A histidine on a surface loop sits in the middle of this site, with a threonine and a glutamate just before it and hydrophobic strand residues nearby. The target is a cupin type-2 domain-containing protein from the Terrabacteria group, and the binder is an antibody Fv.

Target sequence: MRRRQEGSIMAQQTPVTQAGVFTNLASELPVVPKSTTSRVVLDNDLIRVVEFTFDAGELLTEHASPRAVVVQLLEGTMSFTVDGAESTLHVGDVVYLAPGTPHALVATTACRMSLVMVEAGAHLAGEN

Starting Fv: VH: QVQLQESGPGLVKPSQTLSLTCSFSGFSISTKHLGAGWIRQPSGKGLEWLAYINSNDKKYYNPSLKSRLTISKDTSKNQVSLKITSVTAADTAVYFCAREYSARSDYWGQGTLVTVSS VL: DIQMTQSTSSLSASVGDRVTITCRASQRVEDYLAWYQQKPGKAVKLLIYYADQLASGVPSRFSGSGSGTDYTLTISSLQQEDFATYFCQQSLGGPWTFGQGTKLEIK

The predicted pose of the binder on its target:
């Protein structure tokens, strides 16, 4: 089997047409005390996948993404507010955020979450 | 037209409480998904975020200052206020209020200078 | 706290120049980044949010780019009214923090 050496300009280059398998993610991004950390798992023209860790008490204030976002909690307990409505998330719970949906979060315990961000395209602008 | 105007005491003695008010026009501070916050700038230095309050009265404070800060909202007057207790010379700065939308400060006041001096 | 560093505190340029201002975060901020313009005696103005989105009413000569920890504000053809101080700001982690500013001056 021949090894290939690539000149890479980007840390994560995943073409839309190329399947990939991404392993050992939790061990590669530990929770850091008093910190929020992140890693881009996959980023292409269609989909970006980011893993976040939060120490207990870390937060993101209300904001919105132009992308559709699926959030899944992988570790811990989190208070998650969607369009002003607060919910408590437990491991395995999912949040879907339509493009432009305001949301906020507070890590009640140390947390790990995965975000899948999908490019929504121009149809949401109401263009004619 | 969206406008923000800070009002403050100008001069405050050390150990006293600094009180600031931001008056809004052209929008309501009760508008869903909008909030208001306070930022300060000591002379010749960078900007420092202090506090933010959202439309649901959730309050966020700079952790390094949290024990000294109180942000509040008076919807009937369309105003947001900030109190900073036990002030020192390090609190001398221009104080700005700003409207917050989606984690960004999209409109700012012109700022009001507060000097802490005996 | 996430520290934001603008390595250049002052930069001289002429009208018509292409200008770039850089901002580096002490950890990844994942496009939770805004750029502001400050002029003496005037309200601070939002230019760019979410790393590359142009704020309403901002001229198209302004653009933002970058990802992760490294972000750039570009002015493609400098105008007389663009001489100001420029700040980046992250909104990923509390407290929200600003760069120290880059003052853009007339050469």
């Amino acid at each position: 089997m021949r090894r290939r050496q690539e000149g890479s300009i980007m840390a994560q280059q995943t073409p839309v047409t190329q399947a990939g398998v991404f392993t050992n993610l939790a061990s590669e991004l530990p929770v850091v005390p008093k910190s929020t950390t992140s890693r881009v798992v996959l980023d292409n023209d269609l989909i970006r996948v980011v893993e976040f860790t939060f120490d207990a008490g870390e937060l993101l204030t209300e904001h919105a993404s132009p992308r559709a976002v699926v959030v899944q909690l992988l570790e811990g307990t989190m208070s998650f507010t969607v369009d002003g409505a607060e919910s408590t998330l437990h491991v395995g719970d999912v949040v879907y955020l339509a493009p432009g949906t305001p949301h906020a979060l507070v890590a009640t315990t140390a947390c790990r979450m995965s975000l899948v961000m999908v490019e929504a395209g121009a149809h949401l602008a109401g263009e004619n | 037209q969206v406008q923000l105007q800070e009002s403050g005491p100008g001069l405050v003695k050390p150990s006293q409480t600094l009180s600031l008010t931001c008056s809004f026009s052209g929008f309501s501070i009760s508008t869903k998904h909008l909030g208001a916050g306070w930022i300060r700038q000591p002379s010749g230095k960078g900007l420092e975020w202090l506090a933010y309050i959202n439309s649901n009265d959730k309050k966020y404070y700079n952790p390094s200052l949290k024990s000294r800060l109180t942000i509040s909202k008076d919807t009937s007057k369309n105003q947001v206020s900030l109190k900073i207790t036990s002030v020192t010379a390090a609190d001398t700065a221009v104080y700005f209020c700003a409207r917050e939308y989606s984690a960004r400060s999209d409109y700012w006041g012109q700022g009001t200078l507060v000097t802490v001096s005996s | 706290d996430i520290q934001m560093t603008q390595s250049t505190s002052s930069l001289s340029a002429s009208v018509g120049d292409r200008v770039t201002i850089t901002c580096r975060a002490s950890q990844r901020v994942e496009d939770y980044l805004a750029w502001y313009q400050q002029k003496p005696g005037k309200a601070v103005k939002l230019l760019i949010y979410y790393a590359d989105q142009l704020a309403s009413g901002v001229p198209s000569r302004f653009s933002g780019s970058g990802s992760g920890t490294d972000y750039t504000l570009t002015i493609s053809s400098l105008q007389q009214e663009d001489f100001a101080t420029y700040f980046c700001q992250q909104s990923l982690g509390g407290p929200w923090t600003f760069g120290q500013g880059t003052k853009l001056e007339i050469k």

All the structures and outcomes here come from computational predictions evaluated at the interface, and none has been measured. Numbering runs sequentially along each chain and follows no antibody scheme. Binder residues are marked heavy or light, and each round tests one substitution against the current lead.

## Round 1: light Y32D

Light Y32D is computed to be strongly unfavorable. In the starting design, this CDR-L1 tyrosine lies against target H63, the central histidine, and hydrogen bonds to it. With aspartate, the Fv cannot be placed reliably on the target, so there are no new contacts to interpret. A short, charged side chain probably cannot replace the broad surface that the ring offers the histidine. The starting design remains the current lead.

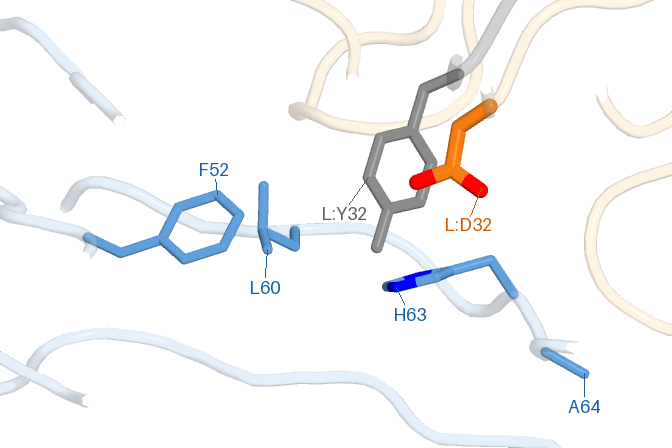
Light Y32D, with the old side chain in gray, the new one in orange, and target F52, L60, H63 and A64 in blue. The close-ups each come from a single predicted structure, whose polar contacts are dashed; the text goes by what most predictions agree on, which may be fewer bonds.

## Round 2: heavy S102L

Heavy S102L, in CDR-H3, gives a predicted gain. Serine makes a hydrogen bond to the backbone of target A64, while leucine gives that up and rests against target E62, H63 and P102. Even a polar loop has surfaces that suit a nonpolar partner, such as the methylenes of glutamate and the rings of histidine and proline. Covering them seems to be worth more than the lost bond. The leucine is carried forward.

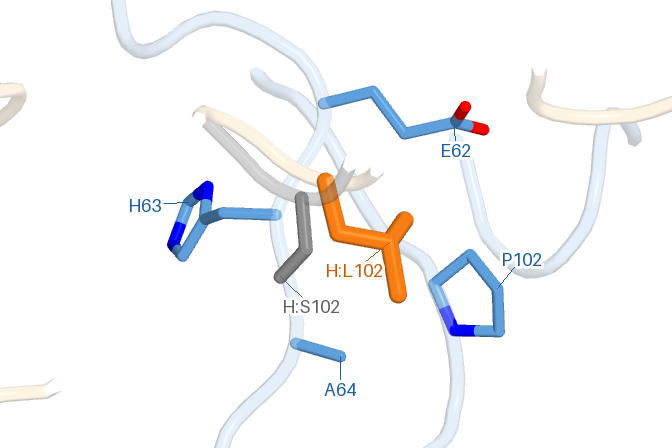
Heavy S102L beside target E62, H63, A64 and P102.

## Round 3: light W96L

With light W96L, the result is a predicted loss. The CDR-L3 tryptophan leans on target T61, whereas leucine finds no consistent partner. The Fv also shifts, and light L92 loses its contact with target L60. The large indole may both reach the threonine and help position the neighboring residues, so hydrophobic character alone appears insufficient. Tryptophan stays.

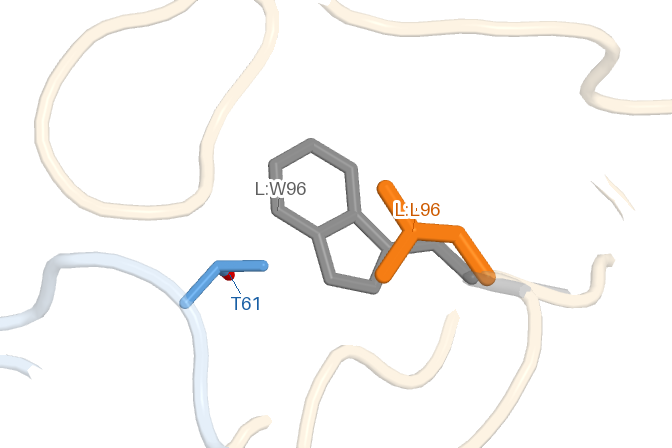
Light W96L shown with target T61.

## Round 4: heavy H33K

A large predicted loss follows heavy H33K. In the current lead, this CDR-H1 histidine hydrogen bonds to target E62 and D83 and sits against both, as well as target P102. Lysine only grazes target G100, and the binder moves. Heavy Y52 and N54 pick up hydrogen bonds to target E62, but heavy K32 loses its salt bridge to target D83, and heavy Y60 comes away from target L59 and T61.

A positive charge looks attractive beside two carboxylates, but a compact ring with two nitrogens can probably bridge them in a way that a flexible amine cannot. The histidine is retained.

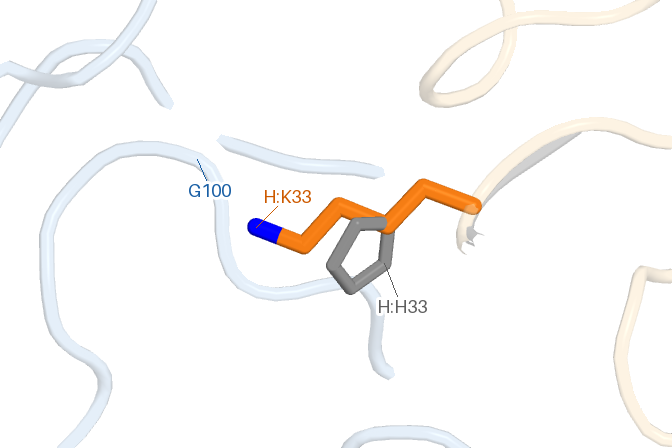
Heavy H33K near target G100, with the old binder superimposed on the new pose.

## Round 5: light L92I

Light L92I is computed to be about neutral. At this CDR-L3 position, leucine and isoleucine both touch target F52 and L60. They are equal in size and similarly hydrophobic, and this patch of strand appears to tolerate the difference in branching. The current lead keeps leucine.

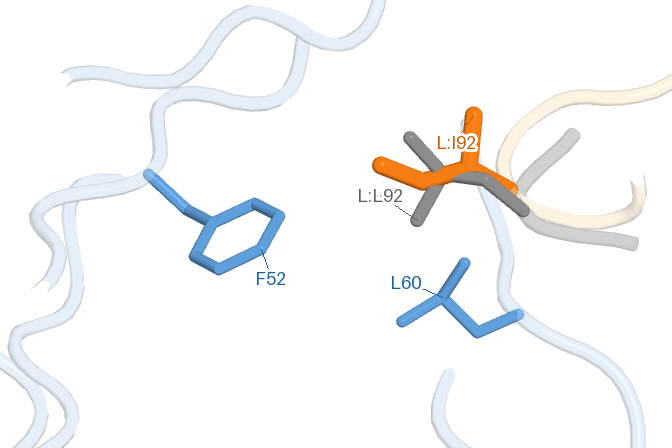
Light L92I with target F52 and L60.

## Round 6: light Y32F

Light Y32F is computed to be favorable. Removing the hydroxyl removes the hydrogen bond to target H63, but the ring still lies against that histidine. Elsewhere, heavy K32 gains close contact with target D83, and light Y50 with target S65.

Taken with the aspartate in round 1, this suggests that the ring is what matters here. A hydroxyl must shed water to enter an interface, and its hydrogen bond may not repay that cost. Light F32 joins heavy L102 in the current lead.

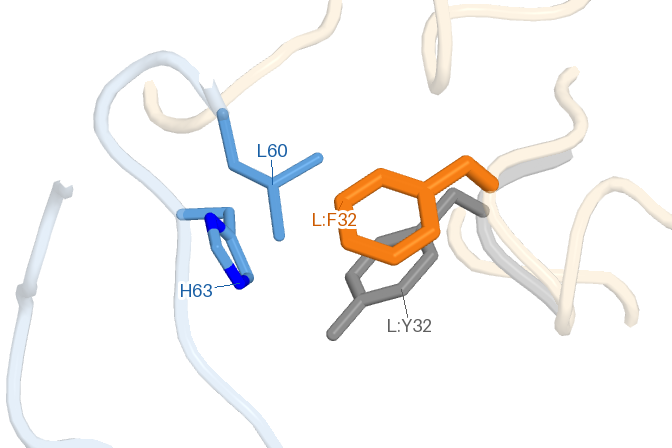
Light Y32F next to target L60 and H63.

## Round 7: light D31F

Substituting light D31F produces a predicted loss. The CDR-L1 aspartate forms a salt bridge with target R48, which phenylalanine trades for packing against target V40 and R48. In the shifted pose, light R28 gains a hydrogen bond to the backbone of target S38. However, light E30 leaves target F52, and the contacts gained in round 6 disappear. The arginine seems better served by an opposite charge than by a ring, although the movement may also contribute. Aspartate is kept.

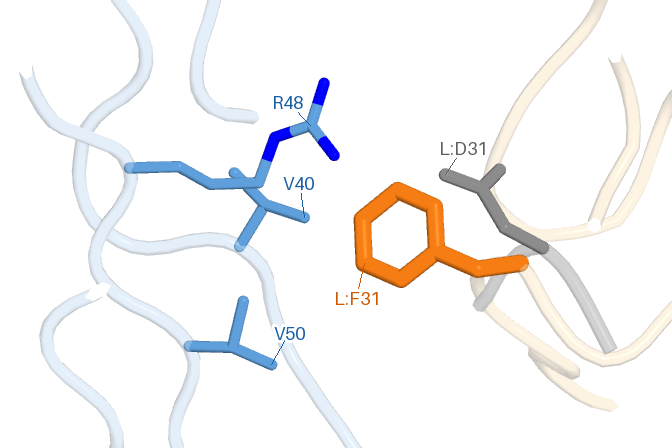
Light D31F among target V40, R48 and V50.

## Round 8: light R28Y

Light R28Y, also in CDR-L1, is computed to be unfavorable. Arginine touches target V40 while sitting close to the like charge of target R4. Tyrosine removes that pairing and keeps the valine contact, but the Fv settles differently. Light E30 no longer rests on target S38 and F52, and light Y50 exchanges its contact with target S65 for a hydrogen bond to the backbone of target A64. Any relief from repulsion is apparently outweighed by the lost packing, and arginine stays.

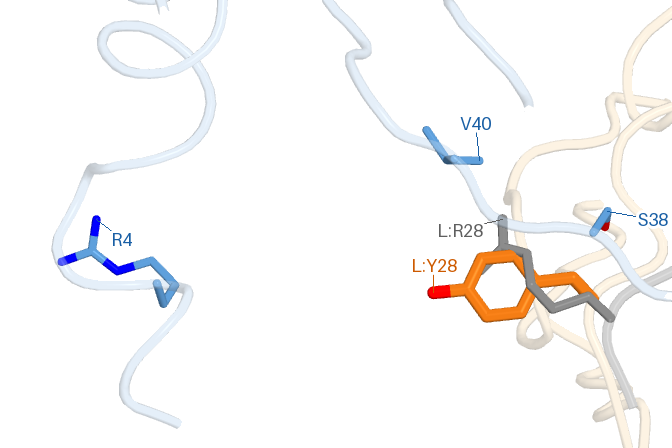
Light R28Y with target R4, S38 and V40.

## Round 9: heavy L102H

Heavy L102H brings a large predicted loss. Histidine meets the same target residues as leucine: E62, H63 and P102. Meanwhile, light L92 gains contact with target F52 and light Y50 loses it with target S65. These contacts do not explain so large an effect. One possibility, consistent with leucine also outranking serine, is that polar groups are costly to bury here. The current lead is unchanged.

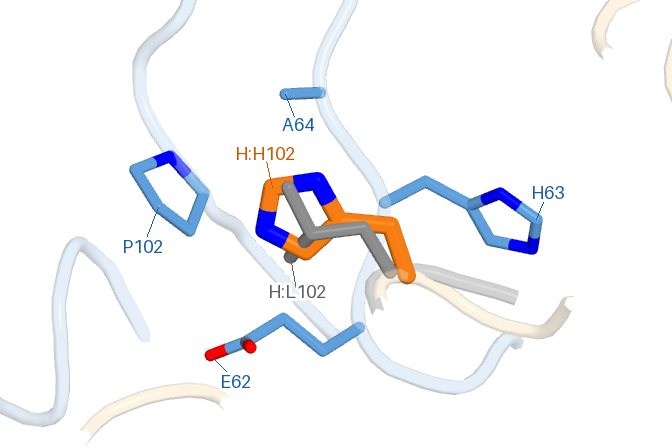
Heavy L102H alongside target E62, H63, A64 and P102.

## Round 10: light G94I

For light G94I, the outcome is a predicted gain. The CDR-L3 glycine has no persistent contact with the target, and isoleucine only brushes target L59 and T61. Heavy Y52 also comes to rest against target T61. Such light contact does not fully account for the result, though replacing a flexible glycine with a branched residue might steady the loop or fill space at the rim. Isoleucine becomes part of the current lead.

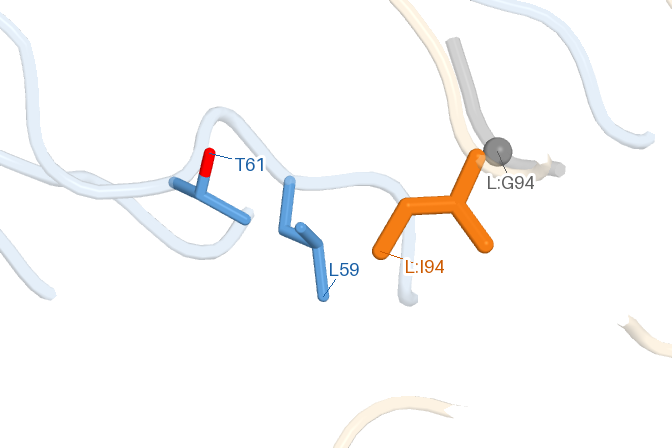
Light G94I near target L59 and T61.

## Round 11: heavy A103S

Heavy A103S leaves the prediction essentially unchanged. The backbone of this CDR-H3 alanine hydrogen bonds to the backbone of target E62. Serine preserves that link and adds hydrogen bonds to target T61 and the E62 backbone. The new bonds may simply replace ones that these groups would otherwise make with water. Alanine remains in place.

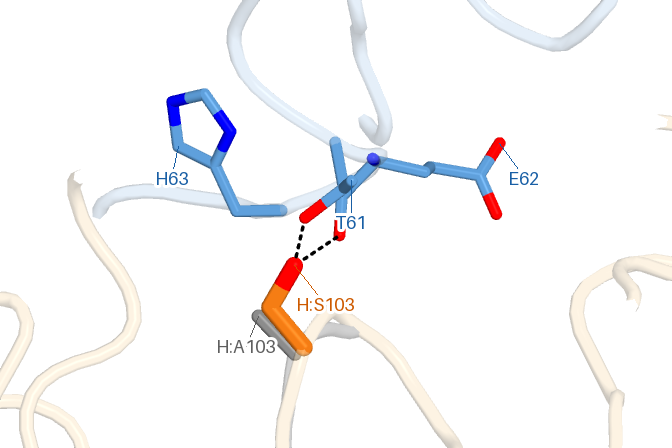
Heavy A103S with target T61, E62 and H63.

## Round 12: heavy A103Y

At the same position, heavy A103Y is computed to be strongly unfavorable. Tyrosine spreads over target T61, E62 and H63 and hydrogen bonds to the T61 backbone, but the main-chain link to target E62 is gone. Light I94 gains packing against target L59, while heavy K32 loses its bond to the backbone of target D83, light R28 leaves target V40, and light Y50 leaves target S65.

Both alanine and serine allow the two backbones to pair, so the likely problem is bulk holding them apart. The current lead again keeps alanine.

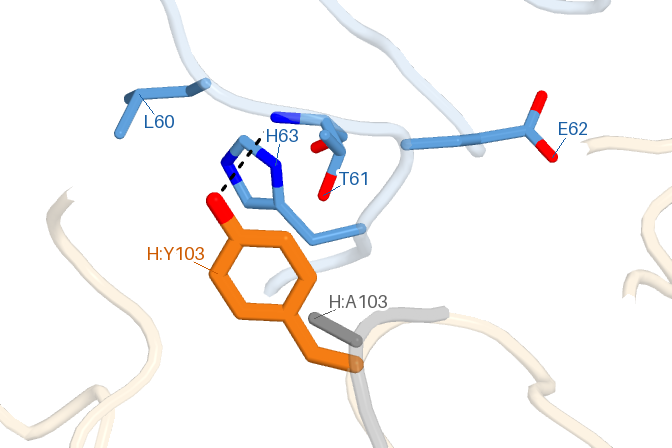
Heavy A103Y beside target L60, T61, E62 and H63.

## Round 13: heavy I29P

Neither a gain nor a loss is predicted for heavy I29P. This CDR-H1 position makes no lasting contact with the target as either isoleucine or proline. Heavy Y52 loses its contact with target T61, apparently at little net cost. An interface prediction says little about what proline might do to the stability of the Fv itself. The substitution is not carried forward.

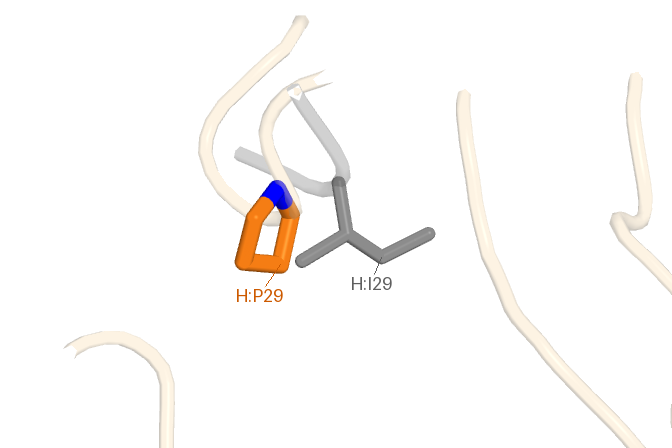
Heavy I29P, with no target residue close enough to be drawn.

## Round 14: heavy H33K

Heavy H33K, now in a background containing light F32 and I94, gives a large predicted loss. Lysine keeps contact with target P102 but loses the histidine's hydrogen bonds and packing with target E62 and D83. Heavy K32 also loses its bond to the backbone of target D83, and target T61 gains contact with light I94 while losing heavy Y52. The surrounding changes differ from those in round 4, which points to the broken bridge between the two acids as the common cause. Histidine stays.

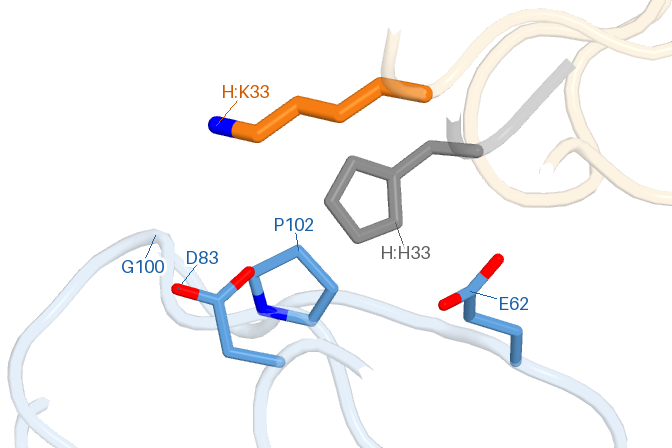
Heavy H33K with target E62, D83, G100 and P102.

## The overall best and what the target wants

The highest-ranked variant is the one from round 10, carrying heavy S102L, light Y32F and light G94I. It shows a large predicted gain over the start, and its interface is modelled with confidence.

Final Fv: VH: QVQLQESGPGLVKPSQTLSLTCSFSGFSISTKHLGAGWIRQPSGKGLEWLAYINSNDKKYYNPSLKSRLTISKDTSKNQVSLKITSVTAADTAVYFCAREYLARSDYWGQGTLVTVSS VL: DIQMTQSTSSLSASVGDRVTITCRASQRVEDFLAWYQQKPGKAVKLLIYYADQLASGVPSRFSGSGSGTDYTLTISSLQQEDFATYFCQQSLGIPWTFGQGTKLEIK

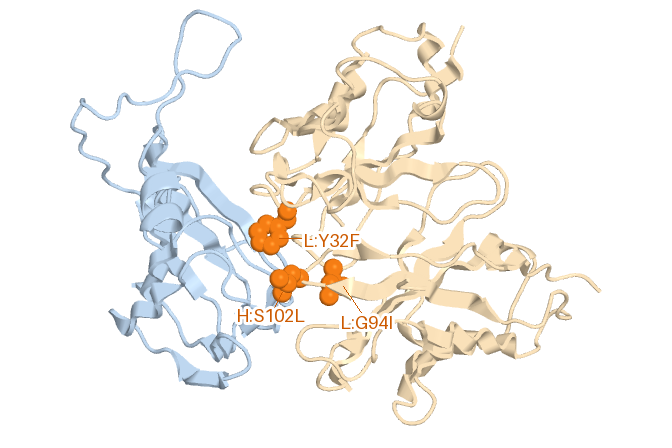
The final complex, with the target in pale blue, the binder in pale orange, and the side chains from heavy S102L, light Y32F and light G94I as orange spheres.

The predictions favor a binder that surrounds the target loop at T61, E62 and H63 with well-fitted, largely nonpolar side chains. That means an aromatic ring at light 32, preferably phenylalanine, against target H63, leucine at heavy 102 against target E62, H63 and P102, and tryptophan at light 96 against target T61. At light 92, leucine and isoleucine serve about equally beside target L60, and at light 94 isoleucine is preferred to glycine.

The favored polar contacts are specific ones. Histidine at heavy 33 bridges target E62 and D83, aspartate at light 31 pairs with target R48, and a small residue at heavy 103 allows backbone pairing with target E62. Heavy K32 also forms a modelled salt bridge with target D83, although no substitution tests it.

The predictions argue most strongly against aspartate at light 32, lysine at heavy 33, histidine at heavy 102 and a residue as bulky as tyrosine at heavy 103. They also disfavor leucine at light 96 and the aromatics tried at light 28 and 31, each of which shifts the pose and costs contacts elsewhere.